Editing a minibinder against ZapC

The target was cell division protein ZapC from Vibrio ishigakensis.

Target sequence: MMLEISEEMVFRADLPRKVLVESAFKPQPFSVEDAHLYEMFQHSVRGLDISVPRQAELILKAVTVKRFHKPVQPKSWFFDSCGDDYQPEEGEIVELSNGLNSGVFLVVEASETASIVVSVNLEDFYLTESKTLAFCQPIKVMHDRMRPANAIYTQTNIRLVS

Starting binder sequence: QKKKYKYHVRIEIKDKNGVVIKEYFYDVEVDDDYGMSEDDAMNLILHHLLITRYISFLKTAPKGSTVYVRARRIDTGKYKNKKIKIPQ

Structure prediction before any mutation:
């Protein structure tokens, strides 16, 4: 999928084709609404310990997901339950965990009970021993699996928290 | 923190007749992009610079203007240019 900002400025999104609506694969004019979405996500993303080009990549993919993600059912069984009564906001950074790892995710679209989030982890997040989410890849998860990221992911040795 | 890269950035706004209305110059310092190619990193930096200023350009530039951004990576001398047109 390519997001075309101008004839000379094209962003290549390598998001899964099966999760995006068909219009995502046609040239799309950049809009004021896209700029506002970018600013909204930037508020949280600029605090991540990743380089500016990686931040830009993440925000652009979050905007793409926000605009073009198909309706899907949550895939919450990959994650441990955390509790009730949490309602994340779009642009918020949340933590998800399972028996294999913990990681941080950017909330892209929040509904009443579930949200589409994208992985902020530069390294693959393991859903199972054989199934992973790469950086920027989306997944829909019920809110009772999420908690606010209390600690900023300051790093591993590297860029991202875990 | 590890390696940092420096860019010299020029942003130039031209009206529909090609007349330069405004110019901005500044330096940008960026942490290592961790395995991203130089070309991809520069494209993303230019996207970021244009997008984060787009609303401001809409408010302050005449209709039909074009905004040009040029970044030069200091250690390699490489240039990238991007532009975005302000709608009428």
């Amino acid at each position: 999928m390519m997001l075309e900002i101008s004839e000379e400025m094209v962003f290549r999104a390598d998001l899964p084709r099966k999760v995006l609506v068909e219009s995502a694969f046609k040239p799309q004019p950049f809009s004021v609404e896209d700029a506002h979405l970018y600013e909204m996500f930037q508020h949280s993303v600029r605090g991540l310990d990743i380089s500016v080009p990686r931040q830009a990549e993440l925000i652009l993919k979050a905007v793409t997901v926000k605009r073009f993600h198909k309706p899907v059912q949550p895939k919450s069984w990959f994650f441990d339950s955390c509790g009730d009564d949490y309602q994340p906001e779009e642009g918020e950074i949340v933590e998800l965990s399972n028996g294999l790892n913990s990681g941080v995710f950017l909330v892209v679209e929040a509904s009443e009970t579930a949200s589409i989030v994208v992985s902020v982890n530069l390294e693959d997040f393991y859903l199972t021993e054989s199934k992973t989410l790469a950086f920027c890849q989306p997944i829909k998860v019920m809110h009772d699996r999420m908690r606010p990221a209390n600690a900023i992911y300051t790093q591993t040795n590297i860029r991202l928290v875990s | 923190q590890k390696k940092k890269y420096k860019y010299h950035v020029r942003i130039e706004i031209k009206d529909k007749n090609g007349v330069v209305i405004k110019e901005y110059f500044y330096d940008v310092e960026v942490d290592d992009d961790y395995g991203m190619s130089e070309d991809d990193a520069m494209n993303l930096i230019l996207h970021h610079l244009l997008i984060t200023r787009y609303i401001s350009f809409l408010k302050t530039a005449p209709k039909g203007s074009t905004v040009y951004v040029r970044a030069r990576r200091i250690d390699t001398g490489k240039y990238k240019n991007k532009k975005i047109k302000i709608p009428q």

All structures and binding effects described here are computed predictions, and none was measured.

The first step, M36Q+I51T+T52W, was strongly disfavored by the calculation, which found no reliable bound arrangement. In the starting template, binder M36 lay against target P53 and R54, while I51 and T52 of the binder's first helix met target Y38, with I51 also reaching I5 and F30. Making two hydrophobic residues polar and adding a bulky indole could each have disturbed this fit.

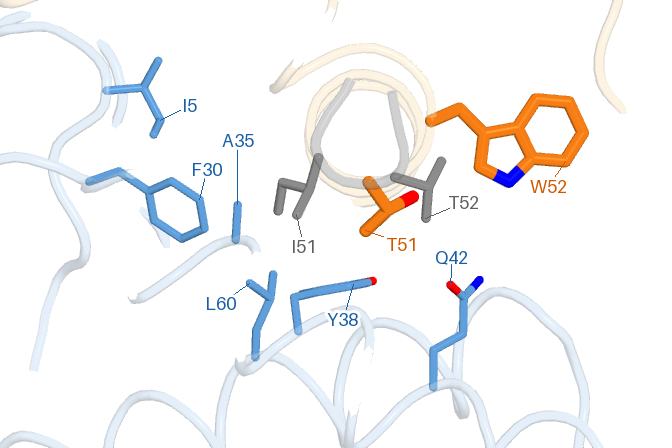
I51T and T52W near target I5, F30 and Y38, with old side chains gray, new ones orange and target residues blue. The close-ups each come from a single predicted structure, whose polar contacts are dashed; the text goes by what most predictions agree on, which may be fewer bonds.

The calculation also strongly disfavored D31S+L44P, again without a credible complex. Binder D31 had been close to the like charge of target D49, so its removal might have been a relief. Helical L44, however, had nestled among target F11, P53, A56 and E57. Proline lacks both leucine's reach and the backbone NH that sustains a helix, making it the likelier cause.

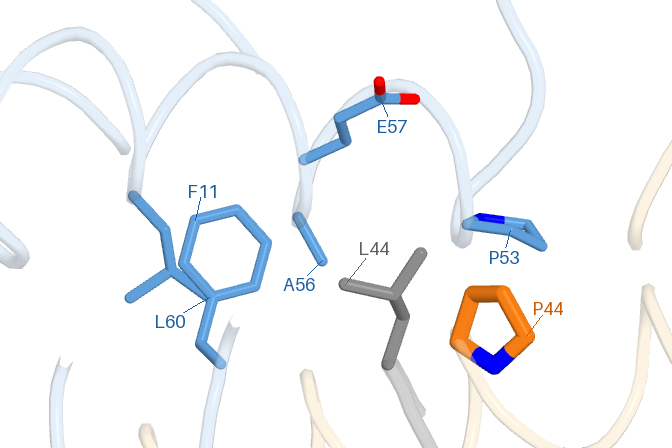
L44P beside target F11, P53, A56 and E57.

D32E+I55V+I84K was favored and became the template. On a binder strand, I84 had simply rested against target I5, whereas K84 kept that contact, reached S6 and hydrogen-bonded to the backbone of I5 and F30. Lysine can offer both a nonpolar stem and a polar tip to such a site. Binder V55 retained target A35 and exchanged H36 for E39, while loop residue E32 made no lasting contact. Binder L58 and P87 also gained target V32, so the benefit could not be assigned to one edit.

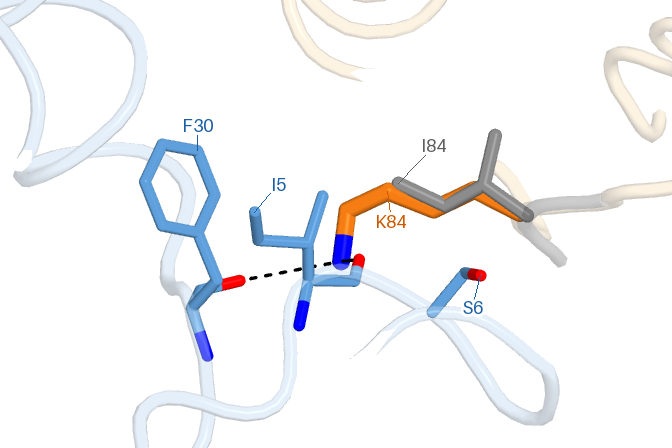
I84K with target I5, S6 and F30.

A41F+K82R was strongly disfavored. In the binder helix, F41 touched target P53 just as alanine had, finding no new partner for its ring. On the strand, R82 kept target M9 but lost the contact and backbone hydrogen bond that lysine had made with E8. That loss or the rigid bulk of phenylalanine may have outweighed a new salt bridge between binder D33 and target R54.

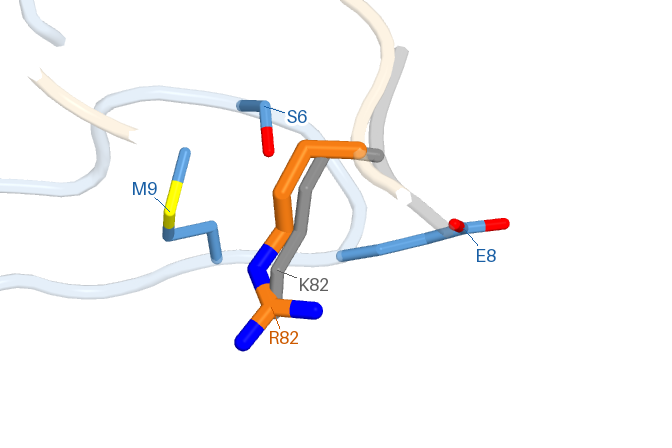
K82R near target S6, E8 and M9.

The next step, L46W+H47M+K83N, was likewise strongly disfavored. Binder W46 pressed more closely on target M9, and M47 kept histidine's contacts with I5, M9 and F11 but not L60. Binder N83 lost the backbone hydrogen bond to target S6, and K84 took over from K82 at target E8 and M9. The strand appeared to have slipped, although the edit responsible was unclear.

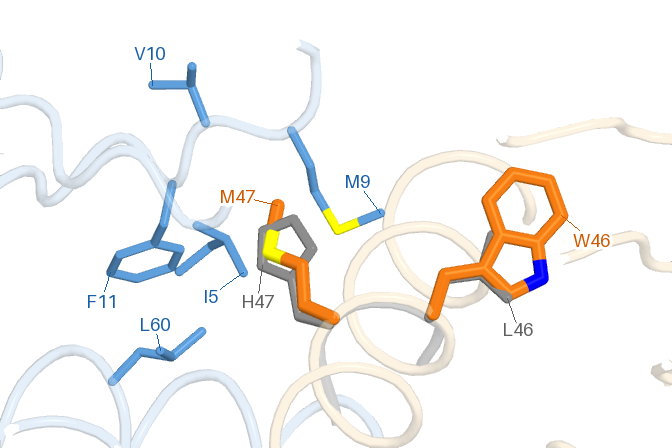
H47M and L46W beside target I5, M9, V10, F11 and L60.

E29N+Y34E+K84L was disfavored by the calculation. Binder loop residue Y34 had covered target S51 and P53 and formed a backbone hydrogen bond to R54, none of which glutamate maintained. Binder L84 moved to target M9, giving up lysine's hydrogen bonds to I5 and F30. Binder position 29 had only grazed the target, so the other two edits seemed the more probable causes.

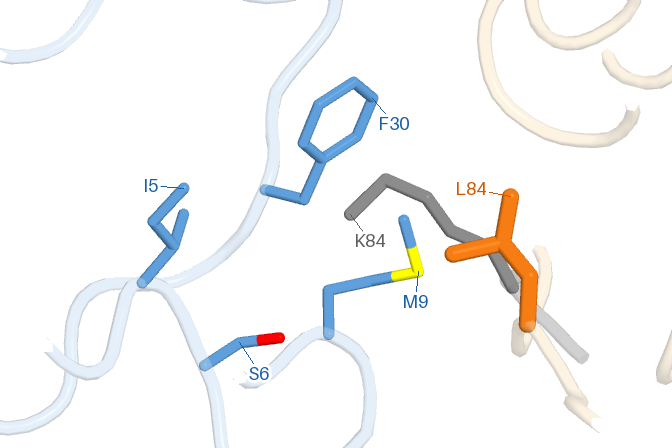
K84L among target I5, S6, M9 and F30.

With I45F+V55Q+K83R, the design was strongly disfavored. Binder F45 shifted from target P53 to V52, and the polar Q55 only skimmed A35 and E39, where valine had fitted closely. Neighboring binder residues Y54 and L58 lost target A35 and V32, suggesting that this end of the helix had loosened. Binder R83 formed a salt bridge with target E8 but lost the backbone hydrogen bond to S6.

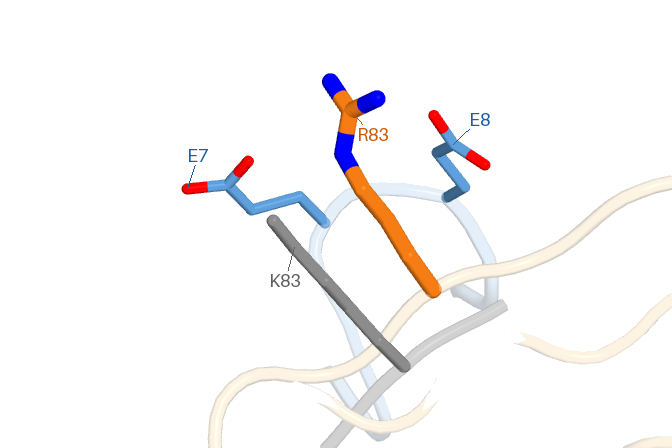
K83R near target E7 and E8.

L44V+K83Q was strongly disfavored as well. Binder V44 reached only target A56, abandoning F11, P53 and E57. Valine is shorter than leucine and less suited to a helix, and it probably underfilled the site. Binder Q83 also lost its hold on target S6, and K82 let go of E8, so both helix and strand had suffered.

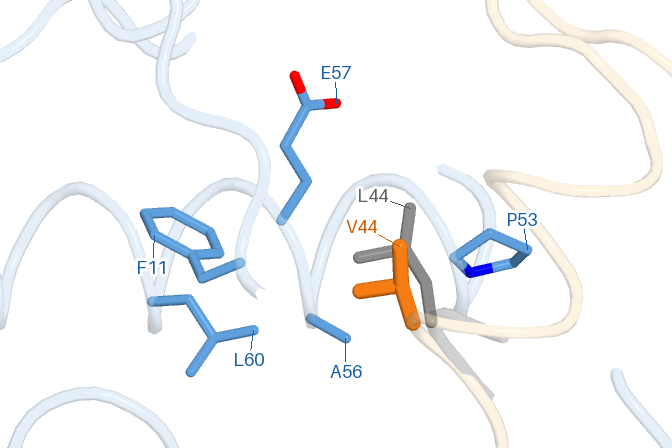
L44V facing target F11, P53, A56, E57 and L60.

The calculation strongly disfavored G35R+L44Y+H48R and could not place the binder with confidence. Binder loop residue G35 had made a backbone hydrogen bond to target R54, and H48 in the helix had hydrogen-bonded to Y38 and touched Q42. Arginine at 35 would bring a like charge near target R54, while the larger side chains at 44 and 48 might have crowded the helix off the surface.

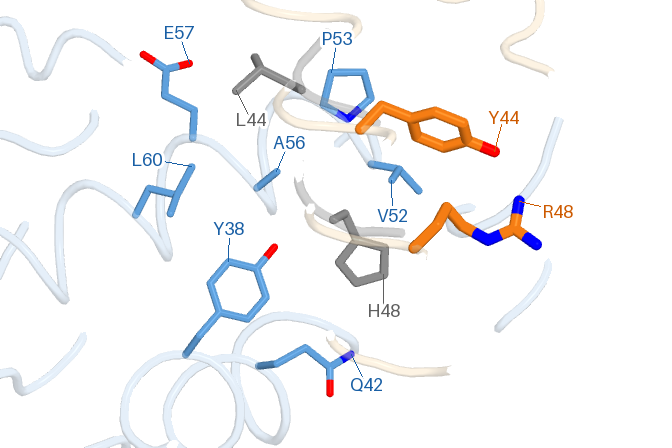
L44Y and H48R near target Y38, Q42, P53 and A56.

A41P+L44F, too, was strongly disfavored and yielded no dependable complex. Both binder positions had faced target P53. Proline could have distorted the helix, and phenylalanine, though hydrophobic, may have been the wrong shape for leucine's place between target F11 and A56.

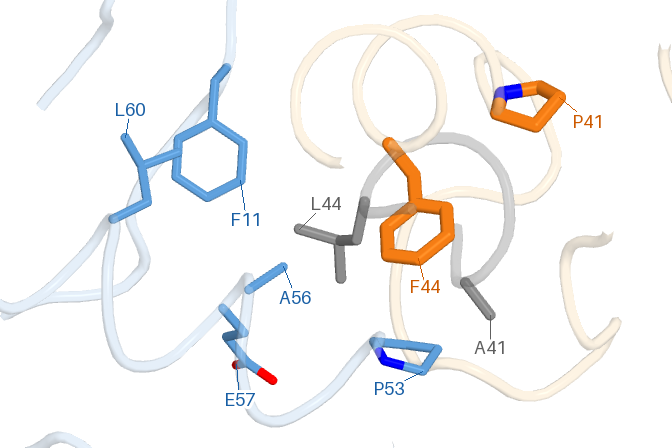
L44F and A41P beside target F11, P53 and A56.

Y26F+D27Y+L44V was another strongly disfavored step without a trustworthy bound structure. In the binder's second strand, Y26 had brushed target V161 and D27 had paired with its backbone. Disruption there was possible, but the recurrence of L44V in a poor design added to the suspicion that position 44 needed leucine.

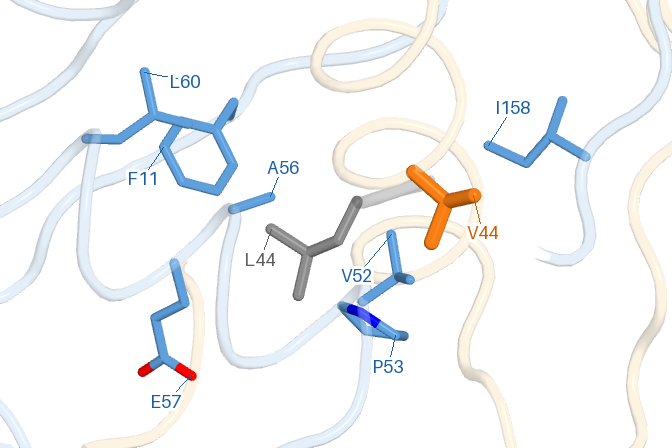
L44V with target F11, P53, A56 and E57.

Y34L+K83R was neither favored nor disfavored, and the template was kept. Binder L34 preserved the contact with target P53 and the backbone hydrogen bond to R54, suggesting that a nonpolar side chain could serve where glutamate had not. Binder R83 bridged to target E8, this time retaining the hydrogen bond to S6. Its tolerance here pointed to I45F or V55Q as the earlier liability.

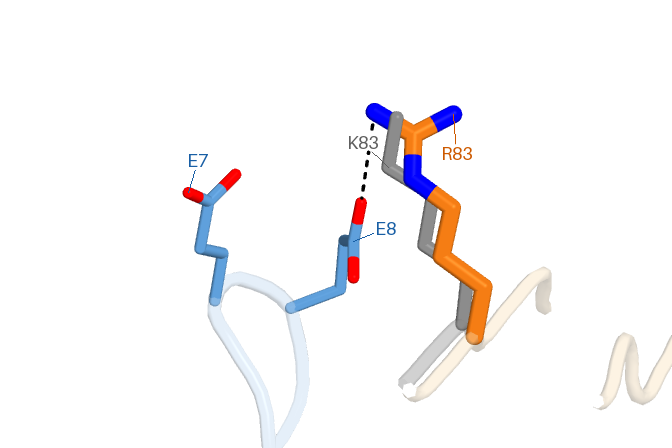
K83R alongside target E7 and E8.

The calculation strongly disfavored E29V+L46R+H47E. Binder V29 had no stable partner, R46 lay on target M9, and E47 still touched I5, M9, F11 and L60. The binder shifted, however, and its K82 lost target E8 and M9. Placing charges against this hydrophobic patch was probably costly, since they would shed water with little compensation.

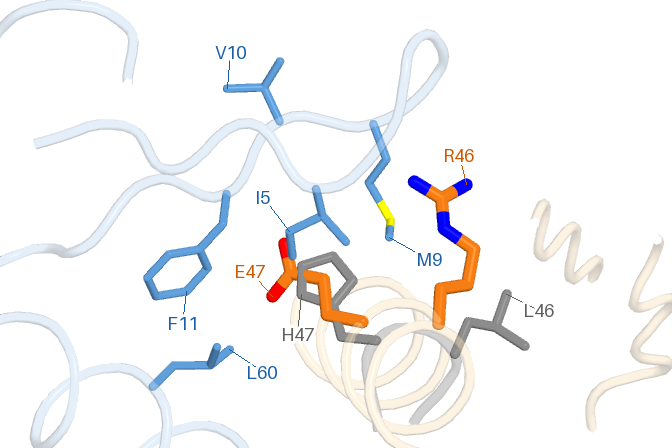
H47E and L46R against target I5, M9, F11 and L60.

D27E+H47N left the calculated outcome essentially unchanged and was not retained. The smaller, uncharged binder N47 kept target I5 and M9 but lost F11 and L60. Binder E27 formed a salt bridge and backbone pairing with target R159, and binder residues 24 to 26 engaged I158, L160 and V161. Gains along the target's C-terminal tail may have offset losses at the hydrophobic patch.

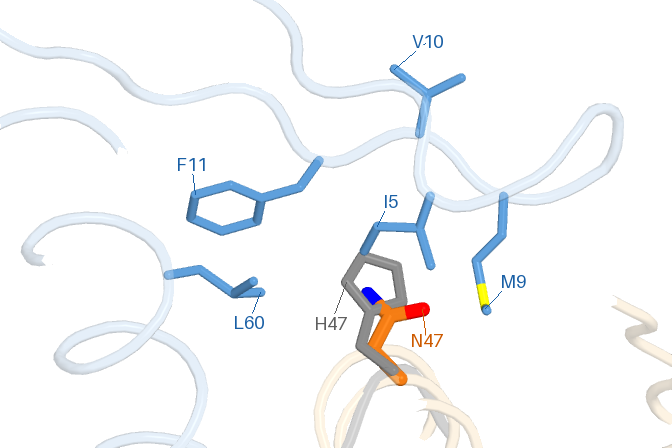
H47N near target I5, M9, F11 and L60.

T52L+K82R was favored by the calculation and became the template. Binder T52 had hardly reached target Q42, whereas leucine lay against both Q42 and Y38, and binder H48 settled onto Y38 and A56. Binder R82 touched target E8 and M9 but lacked lysine's backbone hydrogen bond. Better nonpolar coverage of the tyrosine ring was thus the more plausible source of the gain, though neither edit was tested alone.

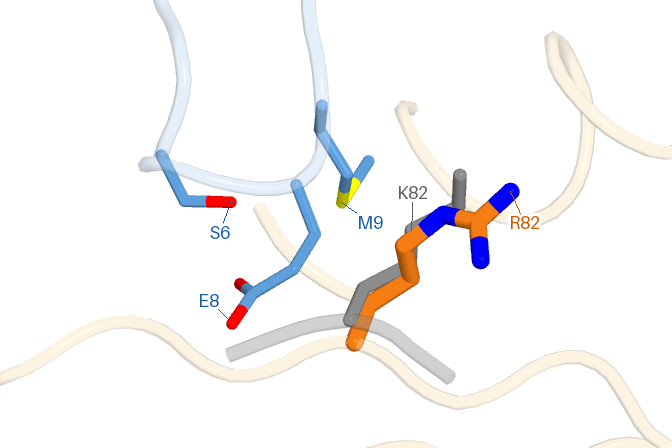
K82R beside target S6, E8 and M9.

R82K+K84L made no appreciable difference to the calculation, so the template stood. The restored binder K82 held no consistent contact, while L84 traded a backbone hydrogen bond to target I5 for hydrophobic contact with I5 and F30. Binder D33 gained a salt bridge to target R54. Leucine at 84 was evidently tolerable in this setting, with nonpolar contact perhaps replacing the polar one.

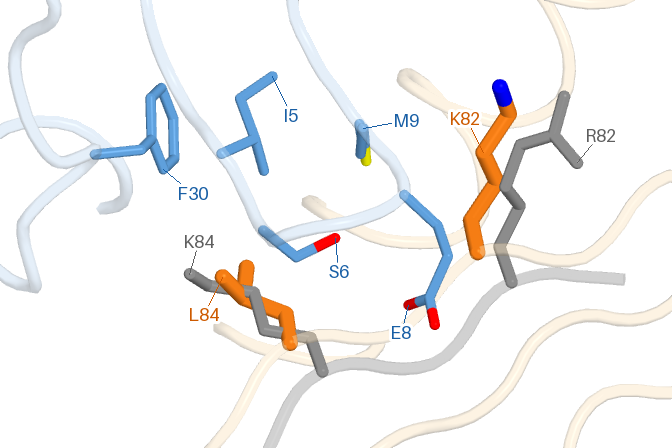
K84L and R82K near target I5, E8, M9 and F30.

The calculation favored A41M+H47M, and both edits were carried forward. Binder M41 remained on target P53, while M47 touched I5, M9 and F11 and exchanged L60 for V10. Flexible, nonpolar methionine plausibly suited both surfaces. Binder V30 regained target P53, D33 bridged to R54, and R82 hydrogen-bonded to the E8 backbone. H47M had also appeared in a strongly disfavored step, so its value probably depended on the accompanying edits.

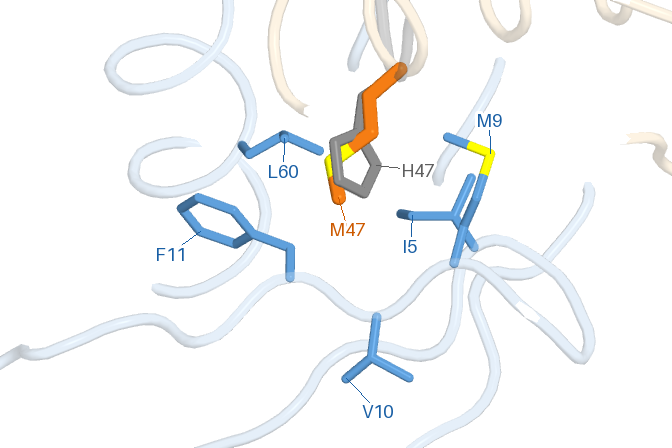
H47M with target I5, M9, V10 and F11.

This design was the best overall, with a confidently modelled interface, and was strongly favored over the start. It carried D32E+A41M+H47M+T52L+I55V+K82R+I84K.

Final binder sequence: QKKKYKYHVRIEIKDKNGVVIKEYFYDVEVDEDYGMSEDDMMNLILMHLLILRYVSFLKTAPKGSTVYVRARRIDTGKYKNRKKKIPQ

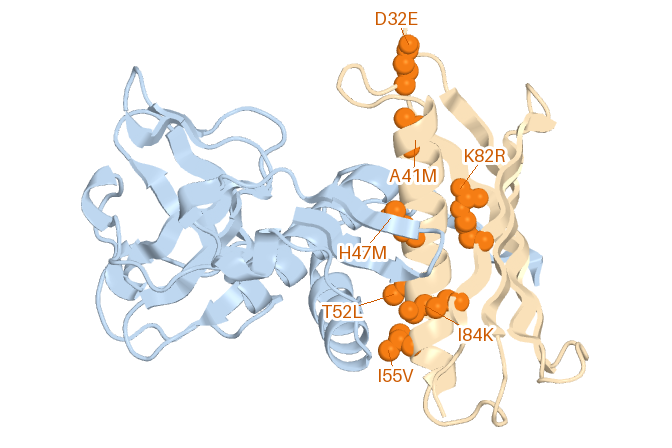
The final complex, with the target pale blue, the binder pale orange and side chains that differ from the start as orange spheres.

The predictions favored a binder that laid a largely nonpolar helix face against ZapC. Binder L44 sat centrally among target F11, P53, A56 and E57, and every step that replaced it was strongly disfavored, although always with other edits present. Binder V30, M36, M41 and I45 surrounded target P53, and M47 covered the patch formed by I5, M9, V10 and F11. Around target Y38, the favored arrangement was a hydrogen-bonding H48 with aliphatic I51 and L52. Binder Y54 and V55 extended the surface over target A35, and L58 reached V32.

Polar interactions completed the edges. Acidic binder D33 paired with target R54, and binder R82, K83 and K84 hydrogen-bonded to target E8, S6 and I5. Long basic side chains suited this strand, although leucine could be accommodated at 84. The predictions argued against proline in the helix, aromatic residues at 41, 44 or 45, bulk or charge at 46, and an acid at 34 or 47. They also discouraged polar replacements at 51 or 55 and amides at 83, with the reservation that all these preferences were inferred from combined edits.